Side-chain replacements in a minibinder against a Roadblock/LAMTOR2 domain

The target was a eukaryotic Roadblock/LAMTOR2 domain-containing protein: MPADSSFDQLLGRLEGVKTVLVCDPEGAILLCAGDASCEPRLQRLSATYSQTADHTSKLGLGKSRHMTAFCDDCAVVHASCSPIVLSLLVHAGADVAPILDALPELVESLAPLQQAVERLLSQNSRD

The starting binder had 64 residues: NVITIYLNGKKLDDDDDDLKNLKKRLFNEDDDDGLIAYLHEIKNIKYVTFDNDKGDNKLKIEIQ

In silico complex, binder last:
Amino acid sequence: MPADSSFDQLLGRLEGVKTVLVCDPEGAILLCAGDASCEPRLQRLSATYSQTADHTSKLGLGKSRHMTAFCDDCAVVHASCSPIVLSLLVHAGADVAPILDALPELVESLAPLQQAVERLLSQNSRD
Amino acid sequence: NVITIYLNGKKLDDDDDDLKNLKKRLFNEDDDDGLIAYLHEIKNIKYVTFDNDKGDNKLKIEIQ
């Protein structure tokens, strides 16, 4: 969603977010914002989250809404907008709770991009 | 490393068959993917929380 001002406006209200990525199921970057130096690592984490979310769904826990990894020097937030993934790298000491509270609106603002990717994937299904 | 798993605040018992299945699915040791690969990418993770939509399930995994 390269020109979605709603998503950008919602991001602008959040504090402590260092890097933002939106990726497709194969890990291709669809949107990015913030510090580019962390993009390759966050991209790998986004793909690994997708695999992990598939595993939790198979355990009868329902669909993954989000996952947060808490580290000494950062936090990483992933939110599902299947088939795409929103990932946020959060600065050390920043409060994750407001970010988690904003996820439903952030995910909703990605709906046009989500639908476009869904359409492409269904058109490419040959089996 | 010691991994402790909580489902909705309740620590899961090590000898529970459901816990064994959960660990196998989350920690796919043969393929080194899923959560195992995630933990290898960031080595200083203290804990991970999952929020899933069925019954507001909250899964917390602590790593020590």

The site combined a strand of the target, from Arg65 to Cys71, with a helical face running from Arg41 to Leu59 and the loop between them. The binder's second strand paired with the target strand through backbone hydrogen bonds. Its first helix rested on target Leu59, and its second lay across target Leu45, Thr48 and Thr52.

All structures and binding outcomes here were computed from modelled complexes, and none was measured. Each design was made from the best one so far, called the parent sequence, and compared with it.

The first design, G34L, was predicted to associate with the target less readily than the parent sequence. Binder Gly34, in the loop before the second helix, had made a backbone hydrogen bond to target Gln51. Leucine lay against Gln51 and Thr52, but that bond disappeared, as did the one from binder Leu35 to target Thr52. A side chain here probably kept the backbone from approaching the target helix, and glycine was retained.

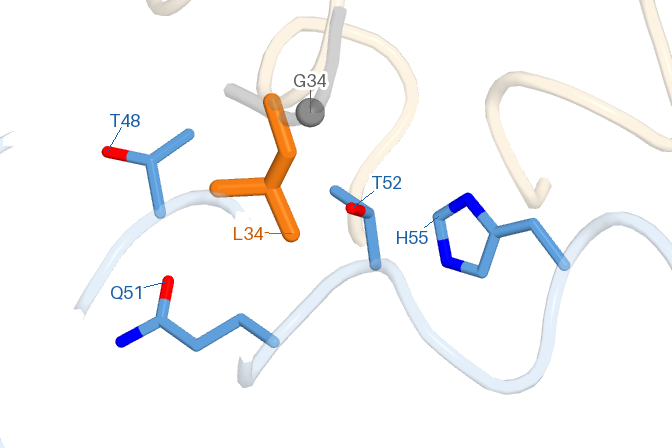
G34L beside target Thr48, Gln51, Thr52 and His55, with the old side chain in gray, the new one in orange and target residues in blue. Each close-up shows one of several predicted models, with close polar atoms joined by dashes; the text counts only contacts that most of the models share.

For N44I, the predicted consequence for complex formation was a large loss. Binder Asn44, in the loop leading to the second strand, had hydrogen-bonded to target Asp73, whereas isoleucine leaned on Asp72. The salt bridge from binder Glu41 to target Arg41 also went. A branched, hydrophobic residue may have suited neither the shape of this loop nor its acidic neighbours. The parent sequence stood.

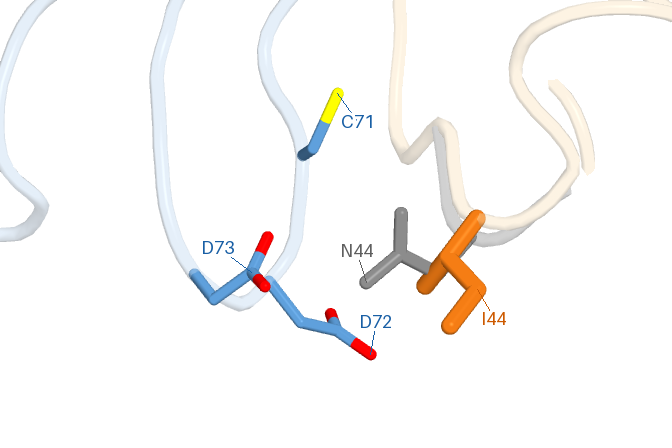
N44I with target Cys71, Asp72 and Asp73.

When N52L was applied, binding to the target was predicted to strengthen. At the end of the binder's second strand, Asn52 had hydrogen-bonded to target Thr56 and the backbone of Gly62. Leucine gave up both bonds but stayed against Leu61 and Ser64, and binder Asn57 gained a bond to the backbone of target Leu61. The spot apparently favored a hydrophobic group over an amide, which is costly to strip of water. N52L was carried forward.

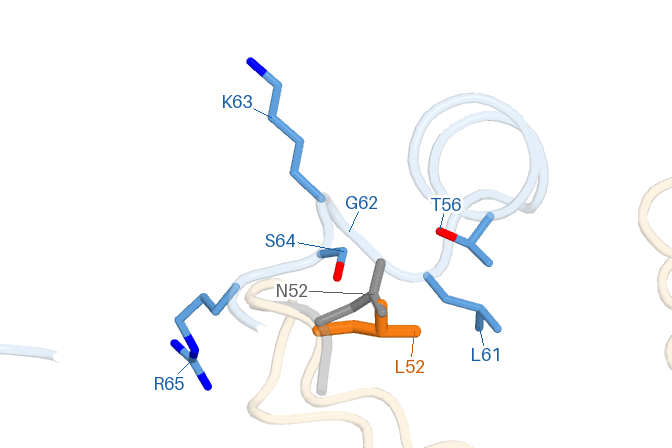
N52L among target Thr56, Leu61, Gly62 and Ser64.

The binder was next changed by Y38E and D53Y, and what followed was a severe impairment of predicted binding. From the second helix, Tyr38 had reached target Leu45, Thr48, Tyr49, Met67 and Ala69 and hydrogen-bonded to His78. Glutamate touched only Thr48 and brought a charge to a largely nonpolar hollow. In the loop after the second strand, Tyr53 lost the bond that the aspartate side chain had made to the backbone of target Lys63. Either replacement could have done the damage, and neither was kept.

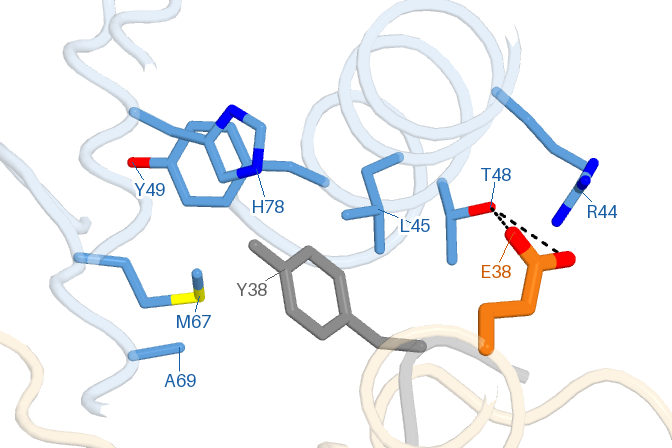
Y38E with target Leu45, Thr48, Met67, Ala69 and His78.

The D53L design was predicted to associate far less readily than the parent sequence and was discarded. Leucine preserved the main-chain pairing with target Lys63 and still lay against Lys63 and Arg65, but its side chain could not hydrogen-bond to the Lys63 backbone. With no second replacement involved, this suggested that the small polar interaction mattered a great deal.

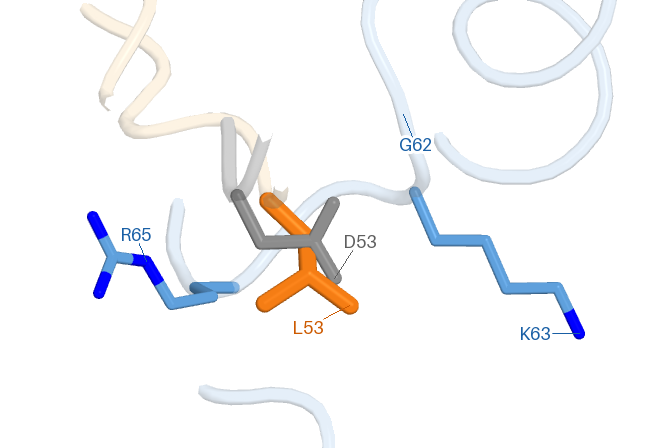
D53L beside target Gly62, Lys63 and Arg65.

T49V made essentially no difference to predicted complex formation. Binder residue 49, in the second strand, paired with target Thr68 through its backbone, and valine did so just as threonine had. Both are beta-branched and comfortable in strands, so the hydroxyl seemed dispensable. Threonine stayed in the parent sequence.

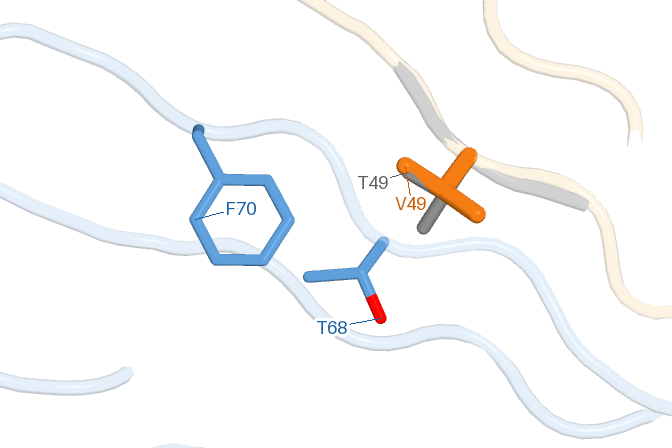
T49V with target Thr68 and Phe70.

With R25E and V48F applied together, the computed binding strengthened. Glu25, in the binder's first helix, kept arginine's backbone bond to target His55 and its contact with Leu59, while placing a negative charge near Lys58. In the second strand, Phe48 covered target Met67 and Ala69 as valine had, but with a larger nonpolar surface. Binder Leu52 also came against target Thr56. Better charge matching and fuller packing were both plausible, though their shares could not be separated. Both replacements entered the parent sequence.

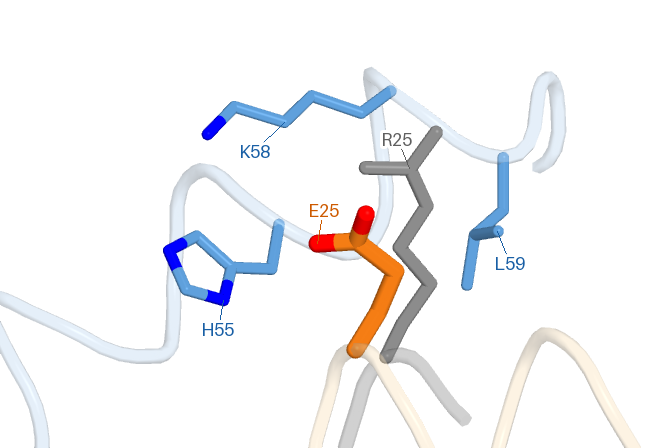
R25E near target His55, Lys58 and Leu59.

The binder was then changed by D18L and N44G, and predicted binding was enhanced. Asp18, in the first helix, had made no consistent contact, whereas leucine reached target Leu59. Gly44 gave up asparagine's contacts with target Cys71 and Asp73 and formed a main-chain hydrogen bond with Asp72. Since isoleucine and glycine both lost the Asp73 bond, the earlier setback may have owed more to shape: glycine and asparagine adopt turn conformations that isoleucine resists. Both replacements were carried forward, with the credit shared.

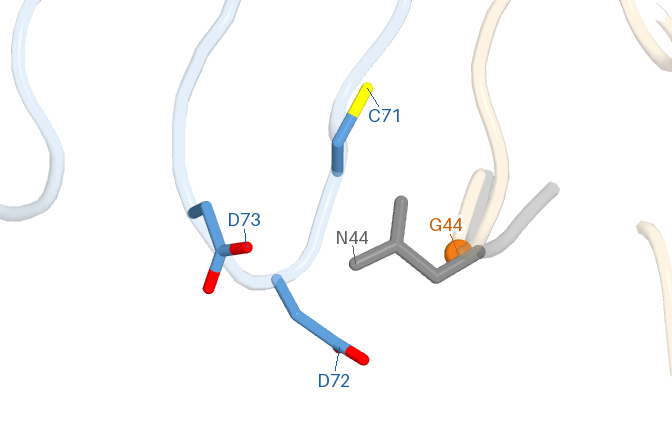
N44G beside target Cys71, Asp72 and Asp73.

A design with N21R and D53S was predicted to associate about as readily as the parent sequence. Arg21, in the first helix, remained on target Leu59 and added a hydrogen bond to the backbone of Lys58, while binder Leu18 slipped off Leu59. Ser53, unlike leucine or tyrosine, preserved the side-chain bond to the backbone of target Lys63. Neither replacement was adopted.

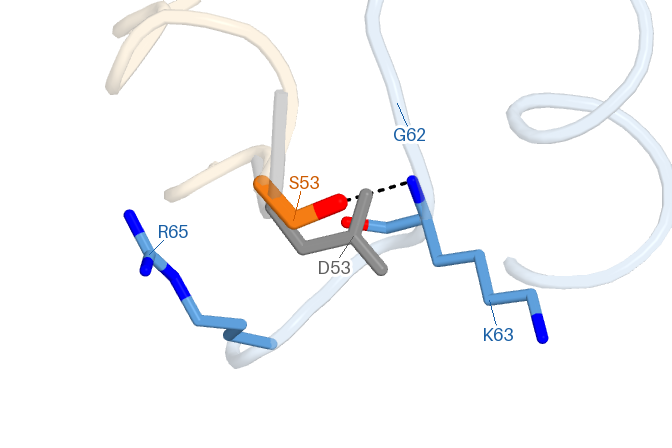
D53S, from the design that also carried N21R, with target Gly62, Lys63 and Arg65.

Pairing G34Y with D53S brought a loss in predicted complex formation. Binder Gly34 by now only grazed target Thr48 and Thr52, and tyrosine reached over to His55 instead. The first helix lost contacts with target Leu59 and Leu61, while Ser53 again held its bond to Lys63. Suspicion fell on the tyrosine, as bulk at position 34 had been unfavorable before. The parent sequence was unchanged.

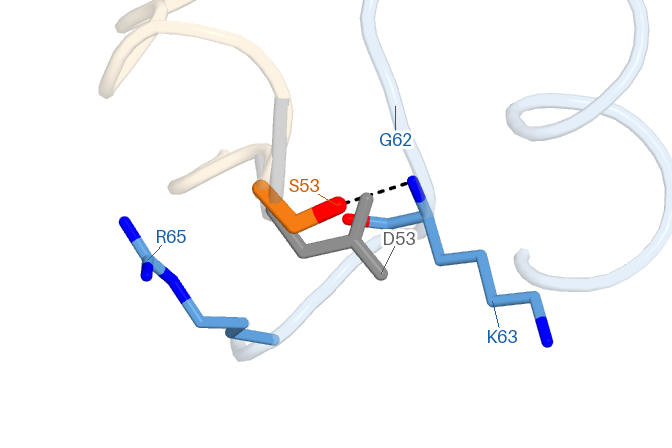
D53S, from the design that also carried G34Y, with target Gly62, Lys63 and Arg65.

When K54H was applied, binding was expected to persist much as before. In the loop after the second strand, Lys54 had rested on target Leu61 and hydrogen-bonded to the backbone of Gly60. Histidine kept only the Leu61 contact, which suggested that the Gly60 bond was worth little. Lysine was retained.

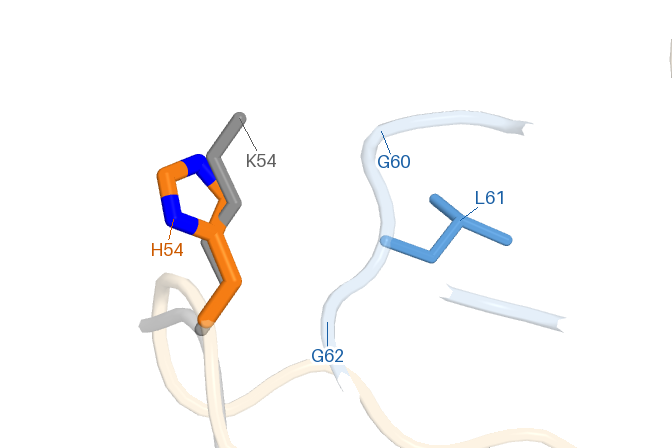
K54H against target Gly60, Leu61 and Gly62.

Changing the binder by F48K and D53E greatly impaired predicted binding. Lys48 still lay on target Met67 and Ala69, but it put a charge where an aromatic ring had covered nonpolar surface. Glu53 kept aspartate's charge yet lost the side-chain bond to the backbone of target Lys63, presumably because it was too long. Both were credible causes, and both were dropped.

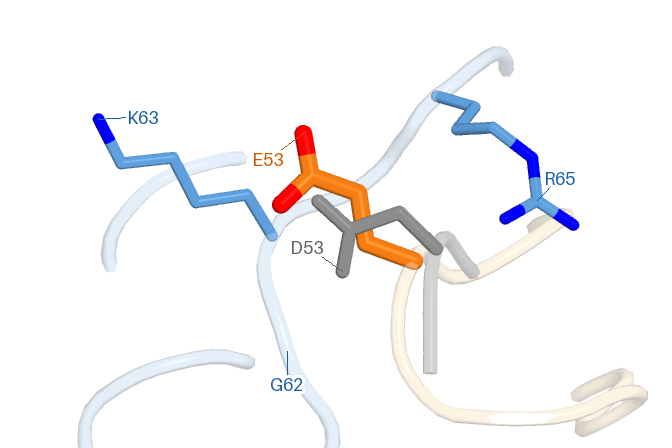
D53E with target Gly62, Lys63 and Arg65.

The design carrying D53S alone was predicted to associate about as readily as the parent sequence, which kept its aspartate. Serine again bonded to the backbone of target Lys63, so a short hydrogen-bonding side chain seemed to matter more than charge. This also pointed to G34Y as the cause of the earlier loss. The same first-helix contacts with target Leu59 and Leu61 vanished here without evident cost, so they did not explain that loss.

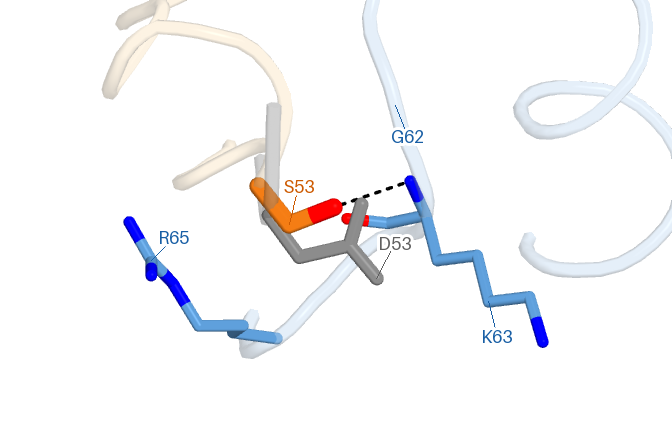
D53S as a single replacement, beside target Gly62, Lys63 and Arg65.

For I42L with T49V, there was no appreciable difference in predicted complex formation. In the loop after the second helix, Leu42 stayed on target Cys71 and exchanged a contact with Arg41 for one with Leu45. Val49 kept the pairing with target Thr68 and the contact with Phe70. Both were conservative replacements, and neither was carried forward.

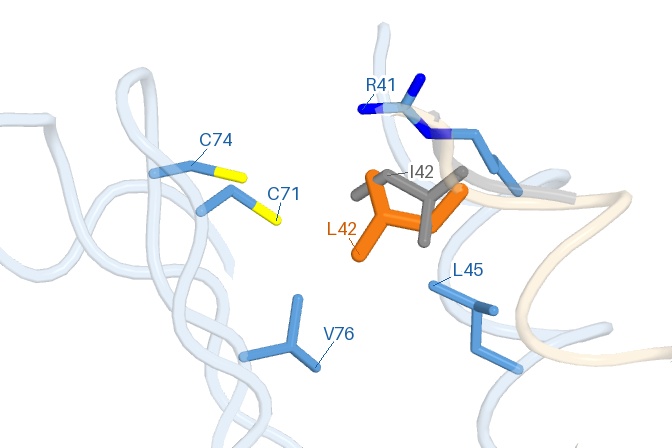
I42L among target Arg41, Leu45, Cys71, Cys74 and Val76.

With N21L and Y47L applied, the modelled binding stayed about level. Binder Leu21 touched target Leu59 as asparagine had. In the second strand, Leu47 preserved both the backbone pairing and the side-chain contact with target Phe70, so an aromatic ring did not appear essential there. The parent sequence again stood.

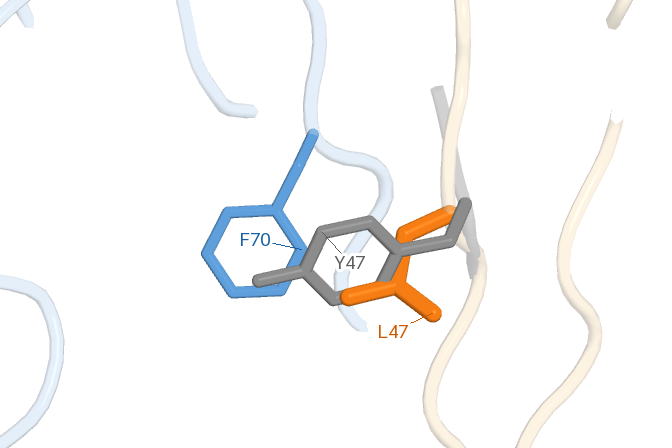
Y47L next to target Phe70.

The binder was changed by F50T and G55D, with no net effect on predicted binding. Thr50, in the second strand, remained against target Met67 and added hydrogen bonds to Ser64 and the backbone of His66. Gly55, in the following loop, had only brushed target Arg65, and aspartate found no stable partner. Binder Asp51 lost its salt bridge to Arg65 but gained a bond to His66. Gains and losses may have cancelled, and the pair was not kept.

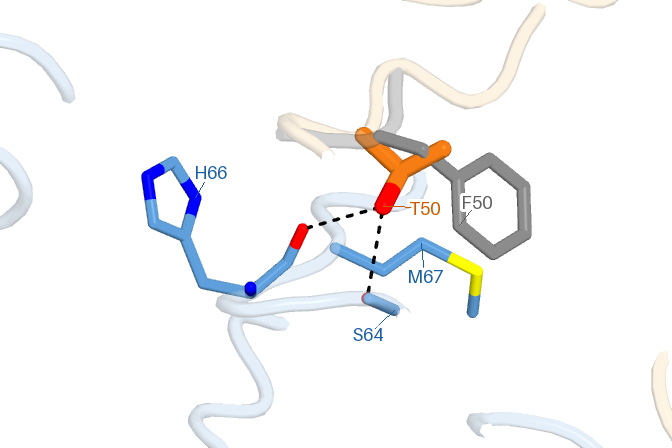
F50T with target Ser64, His66 and Met67.

The best design overall carried D18L, R25E, N44G, V48F and N52L. It was predicted to bind far better than the starting binder, and its interface was modelled with confidence. Its sequence was: NVITIYLNGKKLDDDDDLLKNLKKELFNEDDDDGLIAYLHEIKGIKYFTFDLDKGDNKLKIEIQ

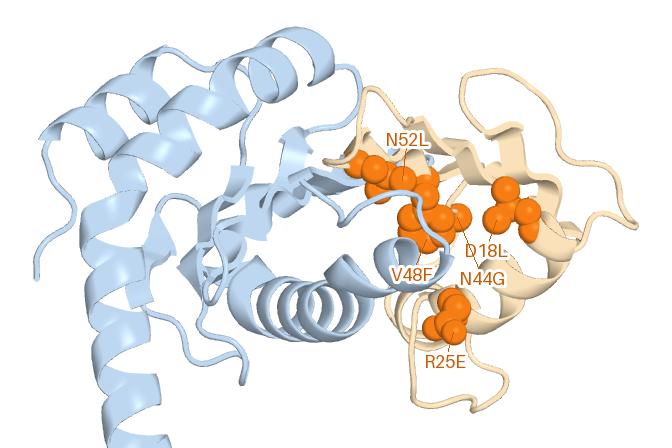
The whole final complex, with the target in pale blue, the binder in pale orange and the side chains that differ from the start as orange spheres.

Taken together, the predictions favored a binder that paired its backbone with the target from Lys63 to Asp72 and set hydrophobic side chains alongside. These were Leu52 against target Thr56 and Leu61, Phe48 over Met67 and Ala69, and Tyr38 in the hollow between Leu45 and His78, though only Leu52 was tested alone. The binder's first helix covered target Leu59, with Leu18 joining in and Glu25 forming a salt bridge to target Lys58, each having arrived as half of a pair.

In the binder's loops, the predictions favored a short side chain at 53, aspartate or serine, able to bond to the backbone of target Lys63, along with glycine at 34 and a turn-friendly residue such as glycine at 44. Binder positions 21, 42, 47, 49, 50, 54 and 55 tolerated the replacements tried. The predictions went against bulk at 34, isoleucine at 44, longer or nonpolar side chains at 53 and, less certainly, charges at 38 and 48.